Student: A glutamine on one of the target's helices sits against several residues of my nanobody at once. The target is a RusA family crossover junction endodeoxyribonuclease from Streptococcus.

Target sequence: MKLTLNIEPKPQSRPRLAVVRGRASAYEKNDMRLWRRQCALLVRNQWKGKKHDAALKVKATFYIKPTKQLLNTKYKRPMLEAETIPVATLPDTDNYIKSLFDSISDAGCVWTDDGRVSEIWAKKVYSLNPRIEVEIEELHE

Starting nanobody: DVQLVESGGGLVQPGGSLRLSCAASESISSINLMAWYRQGPGEQRELVAVINSNGGAIYADSVKGRFTISRDNAKNMVYLLMSNLRPEDTAVYYCNRGASRPWGQGTQVTVSS

A model of the two together, with the target as the first chain:
Amino acid sequence: MKLTLNIEPKPQSRPRLAVVRGRASAYEKNDMRLWRRQCALLVRNQWKGKKHDAALKVKATFYIKPTKQLLNTKYKRPMLEAETIPVATLPDTDNYIKSLFDSISDAGCVWTDDGRVSEIWAKKVYSLNPRIEVEIEELHE
Amino acid sequence: DVQLVESGGGLVQPGGSLRLSCAASESISSINLMAWYRQGPGEQRELVAVINSNGGAIYADSVKGRFTISRDNAKNMVYLLMSNLRPEDTAVYYCNRGASRPWGQGTQVTVSS
Repeated sequence: MKLTLNIEPKPQSRPRLAVVRGRASAYEKNDMRLWRRQCALLVRNQWKGKKHDAALKVKATFYIKPTKQLLNTKYKRPMLEAETIPVATLPDTDNYIKSLFDSISDAGCVWTDDGRVSEIWAKKVYSLNPRIEVEIEELHE
Repeated sequence: DVQLVESGGGLVQPGGSLRLSCAASESISSINLMAWYRQGPGEQRELVAVINSNGGAIYADSVKGRFTISRDNAKNMVYLLMSNLRPEDTAVYYCNRGASRPWGQGTQVTVSS
């Protein structure tokens, strides 16, 4: 089943070291919590399939808003519109996966837990239409 | 990049109505998701409603059936029409594009007799 989550991708923050920073760490943790609730609400609203309890394959594409430099680079505009420019900078792709999987788990309708995911394919690309596309299917033995 | 300014809050009696406004500094037609949040006294900020670029809206359970989120892309505005207000709706209300910094100042809604 394929989901199109019309939300700007947000990478999981690393809060353990951020506790030393005090108030700034509290704001970051709260923003991450709100983002996850919002993403989970989108998943719950869109999911029409069964709750999976079998081994799963997940394919995720994170569509990242362009930098100002990229927006101003006219010769790259066709590739940007085609969504073919990979994001090769921080934040790391695994942090995007973590926030997505936590949100899917919080939605409570897709899988019994993310431990069911045996196979994952993911990428992050620049897009003028930031979003997350995720496809979830059962693996058959 | 986009500046968002909330307005329209005030003091209202239980059962009353208010319309909150969120003015954007530039076009919102390409922004997939806009949302309203609120923070009550001593509470964490919580999601109230989301609206996508095509007008599809989703609400928190606590406000479903009472609040209506809308957007006017031509005017670069997002609205929250609040009806049948209750004391527990008392909060500072914020508009944002997916819980991203920076947050605006918000607009205070107080529901009190």

What surrounds that glutamine?

Tutor: It is Q38, numbering each chain sequentially rather than by an antibody scheme. The target's R33, L34, L41 and L42 lie along the same helical stretch, with loops carrying N6, I7, E8, N129 and P130 nearby. Every structure and binding outcome here is computed, not measured. We compare each variant with the parent, the best design so far.

Student: Do the nanobody changes N32F, L33M, I58S and G98R together favour binding?

Tutor: They are predicted to disfavour it strongly. In the parent's CDR1, N32 hydrogen-bonds to the target's N129 and P130 backbone, while L33 lies against N6, I7 and L42. The variant has no reliable pose, and no single change can be blamed.

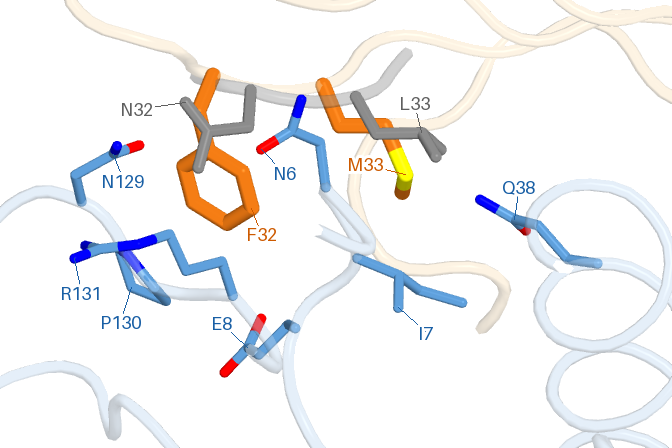
N32F and L33M near target N6, I7, N129 and P130, with old side chains gray, new ones orange and target residues blue. Only one of the repeated predictions is pictured each time, with dashes for its possible hydrogen bonds; the text follows the consensus of the predictions, so the two can differ.

Student: Should I prioritize I58G, A99P and R101G?

Tutor: No, predicted binding falls sharply. The parent's I58 covers target L41, L42 and N45, A99 meets L34, and R101 forms a salt bridge with D31. Glycines remove side chains and proline constrains CDR3, but without a dependable pose their effects remain uncertain.

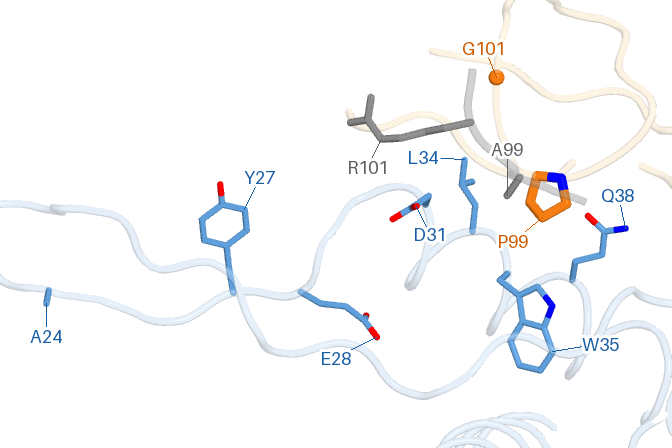
A99P and R101G near target Y27, D31 and L34.

Student: Would N32I, A35M and G98L hurt the nanobody's grip?

Tutor: Yes, the model expects a much weaker grip and cannot place the variant confidently. Isoleucine cannot make N32's side-chain hydrogen bonds. Our A35 and G98 only graze target Q38, so larger residues might crowd it.

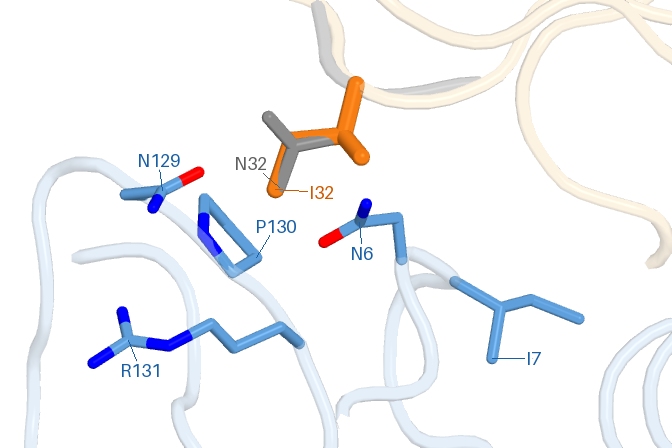
N32I laid onto the parent's pose, near target N6, N129 and P130.

Student: Is V50S worth pursuing?

Tutor: Not for binding, which is predicted to stay about level. In CDR2, V50 rests on target Q38, whereas serine scarcely reaches it. New contacts from our L33 to Q38 and our A99 to W35 may compensate.

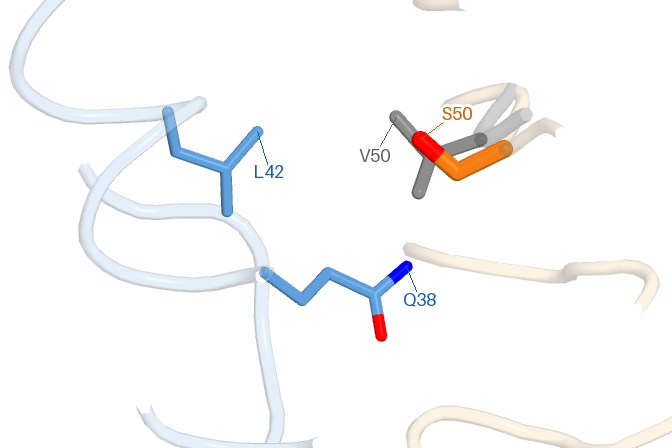
V50S beside target Q38 and L42.

Student: Tell me if R97Y compromises binding.

Tutor: Yes, severely, according to the prediction. R97 in CDR3 forms a salt bridge with target E8, despite the like charge of K65 nearby. Tyrosine gives no trustworthy pose. Since this is a lone change, I infer that the charge pairing matters, though the ring may also fit poorly.

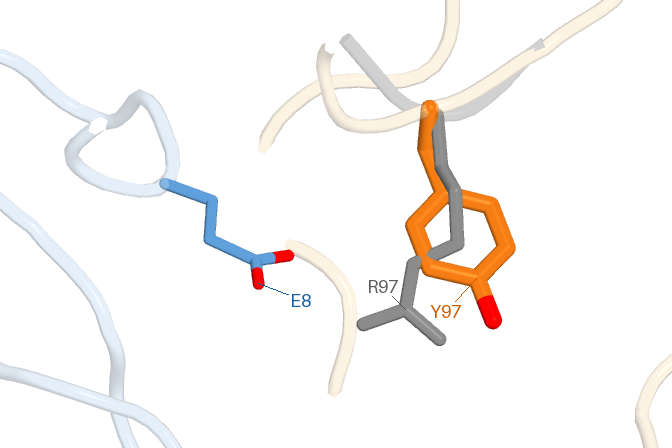
R97Y laid onto the parent's pose, beside target E8.

Student: What does G98D do to the strength of the complex?

Tutor: It weakens the modelled complex and leaves the pose uncertain. G98 in CDR3 lightly brushes target W35 and Q38. Aspartate adds bulk and a negative charge near E8, and restricts the backbone more than glycine does. Any of these could contribute.

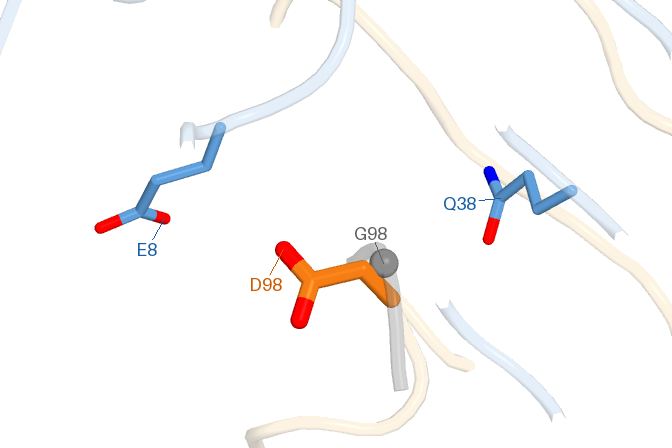
G98D near target E8 and Q38.

Student: Does V50F favour or disfavour binding?

Tutor: It strongly favours predicted binding, and this variant becomes the parent. Valine packs only against target Q38, while phenylalanine also reaches L41 and L42. Covering those leucines with a nonpolar ring plausibly explains the gain.

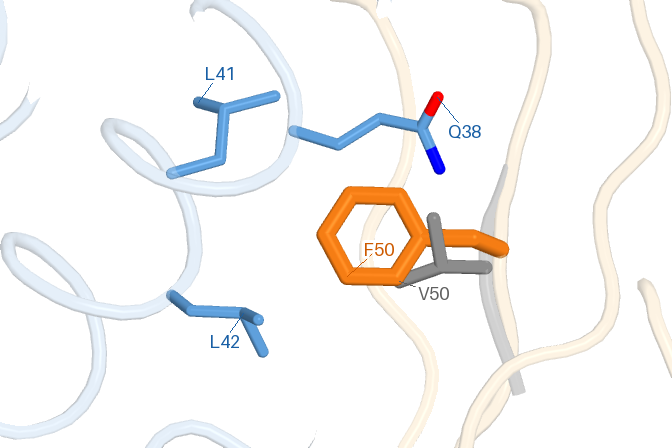
V50F beside target Q38, L41 and L42.

Student: Should I prioritize N32S, N52Q and I58L?

Tutor: Yes, computed binding rises, so all three carry forward. S32 gives up the contacts with target N6 and N129, keeps a hydrogen bond to the P130 backbone and packs against I7. Where N52 hardly reaches N6, the longer Q52 hydrogen-bonds to it and also meets L42. L58 covers the same residues as isoleucine, and our L33 gains contact with Q38. Glutamine's reach is an attractive explanation, but the credit belongs to the group.

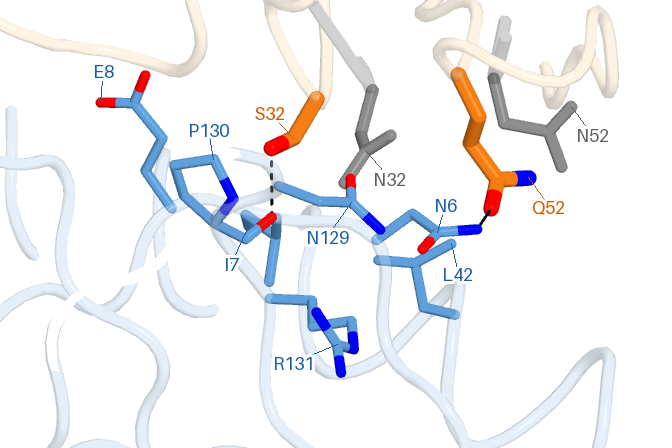
N32S and N52Q near target N6, I7, L42 and P130.

Student: Would S30G, S53N, Y59F and R101G hurt the grip?

Tutor: No, they are expected to improve it, making this the new parent. N53 in CDR2 adds a hydrogen bond to target N129, and our G98 backbone gains one to Q38. Position 30 still skims L128 and P130, and position 59 has no lasting contact either way. R101 only grazes target E28 and D31 in the outgoing parent, so glycine sacrifices little there.

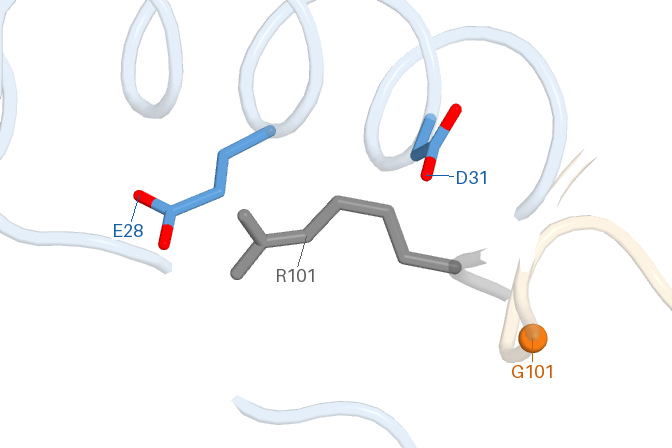
R101G near target E28 and D31.

Student: Is F50D worth pursuing?

Tutor: No, it is predicted to bind far worse, with no settled pose. It replaces the ring over target Q38, L41 and L42 with a short, charged side chain. Shielding a carboxylate from water beside leucines is probably costly.

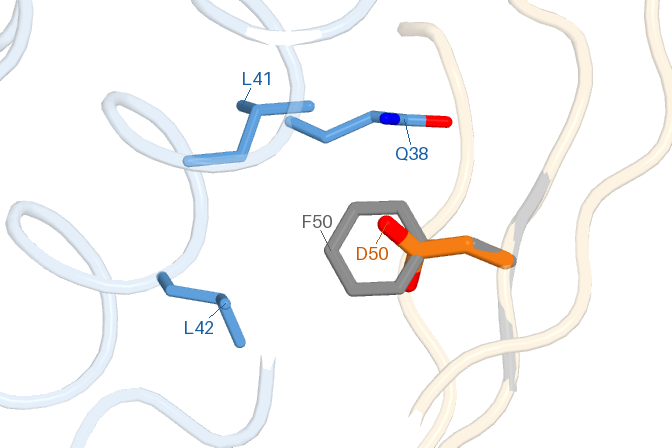
F50D laid onto the parent's pose, near target Q38, L41 and L42.

Student: Do A35S, F50Y, R97N and G98D compromise binding?

Tutor: Yes, predicted binding drops steeply, and no convincing pose emerges. The set removes the charge that pairs with target E8 and includes G98D, already unfavourable alone. It also adds hydroxyls at two positions near Q38, but we cannot judge serine or tyrosine separately.

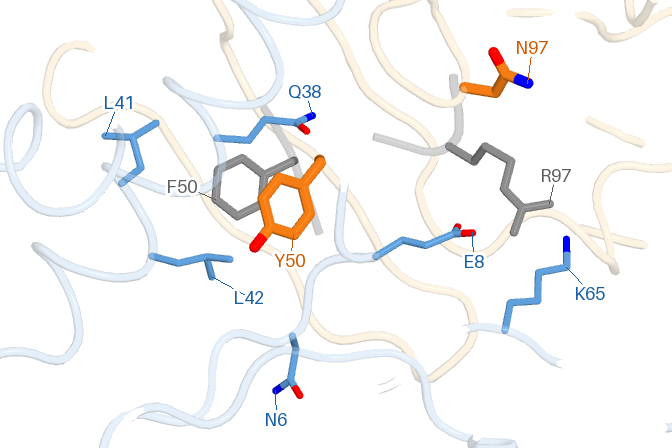
F50Y and R97N near target E8, Q38, L41 and L42.

Student: What does N53S do to the complex's strength?

Tutor: Nothing notable in the prediction, so we keep N53. Serine loses the hydrogen bond to target N129 and makes no stable contact instead. That bond appears dispensable, so it is unlikely to explain the earlier group's gain by itself.

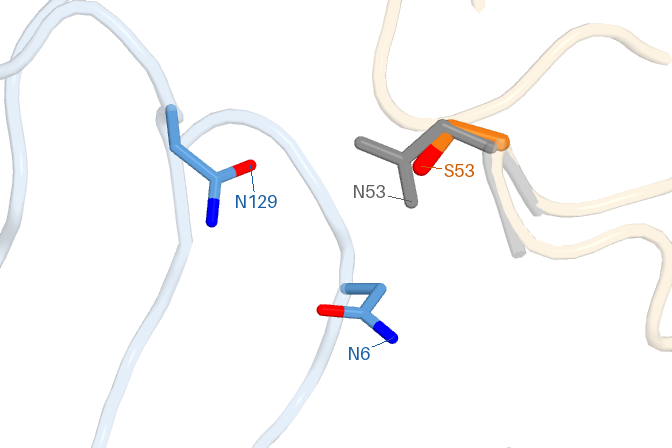
N53S near target N6 and N129.

Student: Do G30A, A35G and G98E favour binding?

Tutor: They disfavour it in the model. E98 keeps the backbone hydrogen bond to target Q38, packs against I7 and E8, and bonds to E8's backbone, but it brings two negative charges together. Meanwhile our S32 loses I7 and P130, Q52 loses its bond to N6, and positions 30 and 35 lose their faint contacts. New contacts in one loop can come with losses in others.

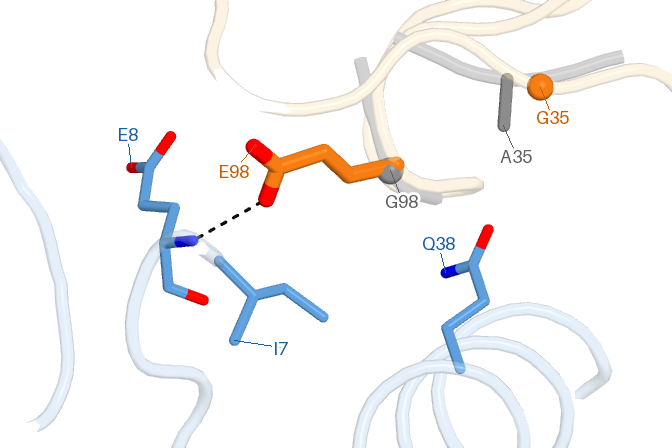
G98E and A35G near target I7, E8 and Q38.

Student: Should I prioritize F50V?

Tutor: There is no particular reason to, as predicted binding is about unchanged, and F50 stays. Valine keeps target Q38 but gives up L41 and L42. Our L33 shifts from Q38 to L42, E46 gains a salt bridge with R37, and A99 loses L34. These shifts may compensate, though they don't clearly explain why the ring matters so much less here. Its benefit seems to depend on the surrounding sequence.

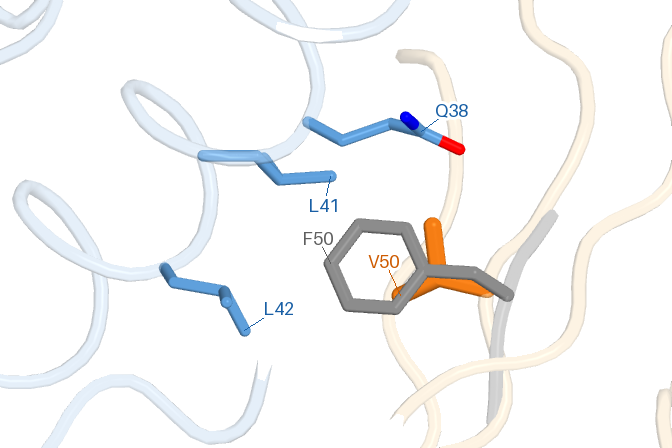
F50V beside target Q38, L41 and L42.

Student: Would G98H hurt the grip?

Tutor: Yes, it is expected to weaken binding. Histidine packs against target I7 and E8, but the backbone hydrogen bond to Q38 disappears. Our L33 also loses Q38, and W103 no longer packs against D31. Since both aspartate and histidine do worse alone, I suspect this position needs glycine's smallness or flexibility.

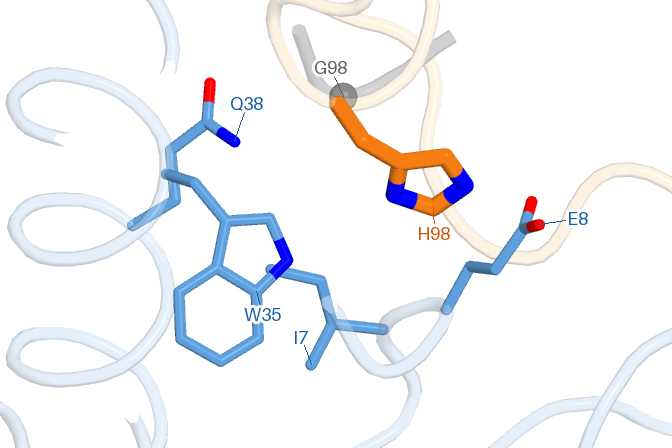
G98H near target I7, E8, W35 and Q38.

Student: Is the variant with F50K, N53D, L58H and G98S worth pursuing?

Tutor: No, its computed binding is much poorer and its pose is unresolved. The parent's F50 and L58 both cover target L41 and L42, which probably suit lysine and histidine less well. The residues bonding to N129 and Q38 change too, so the cause could be shared.

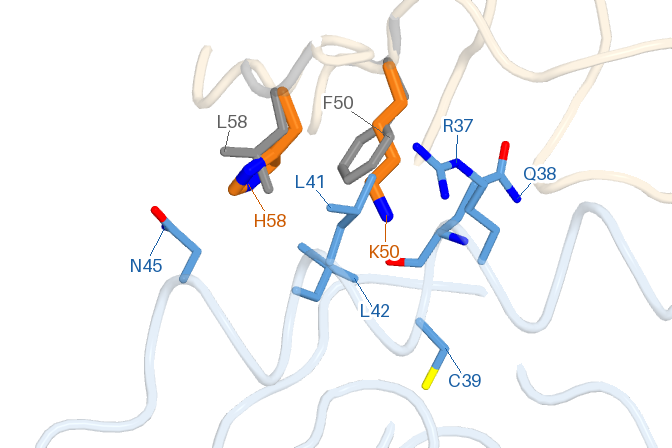
F50K and L58H laid onto the parent's pose, near target Q38, L41, L42 and N45.

Student: Tell me if S32P, Q52Y, N54D and R97Q compromise binding.

Tutor: Yes, heavily in the prediction, with no credible pose. They replace our hydrogen-bond partners for target P130 and N6, add a charge at the edge near N6, and remove the salt bridge to E8. That last loss echoes R97Y, but it isn't isolated here.

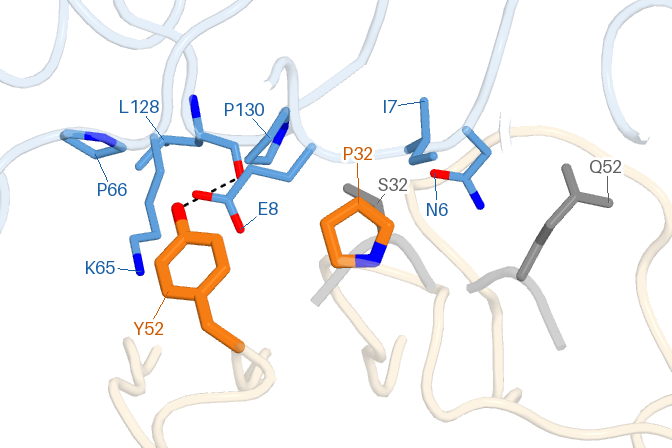
S32P and Q52Y near target N6, I7 and P130.

Student: Which design comes out best overall?

Tutor: The one carrying S30G, N32S, V50F, N52Q, S53N, I58L, Y59F and R101G. It has a confidently modelled interface and is predicted to bind far better than the start.

Final sequence: DVQLVESGGGLVQPGGSLRLSCAASESISGISLMAWYRQGPGEQRELVAFIQNNGGALFADSVKGRFTISRDNAKNMVYLLMSNLRPEDTAVYYCNRGASGPWGQGTQVTVSS

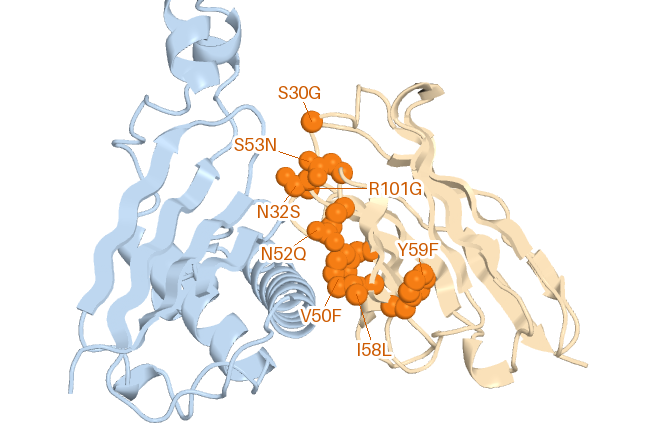
The final complex, with the target pale blue, the nanobody pale orange and side chains that differ from the start as orange spheres.

Student: So what does this target want from a binder?

Tutor: The predictions favour nonpolar cover over its L41 and L42, supplied by our F50 and L58, although valine at 50 does about as well in the final background. They favour arginine at 97 facing target E8, and glycine at 98, whose backbone bonds to Q38.

Around the target's loops, the preferred combination has a small polar S32 bonding to P130 and a longer Q52 reaching N6. The bond from position 53 looks optional, as does arginine at 101.

Our L33, Y37 and L47 surround target Q38, while E46 pairs with R33 and W103 meets D31 and L34. None of these is changed alone, so their importance is inferred from the structure.

The predictions argue against a charge at 50, especially aspartate, against giving up R97, and against adding a side chain at 98, even one that makes new contacts.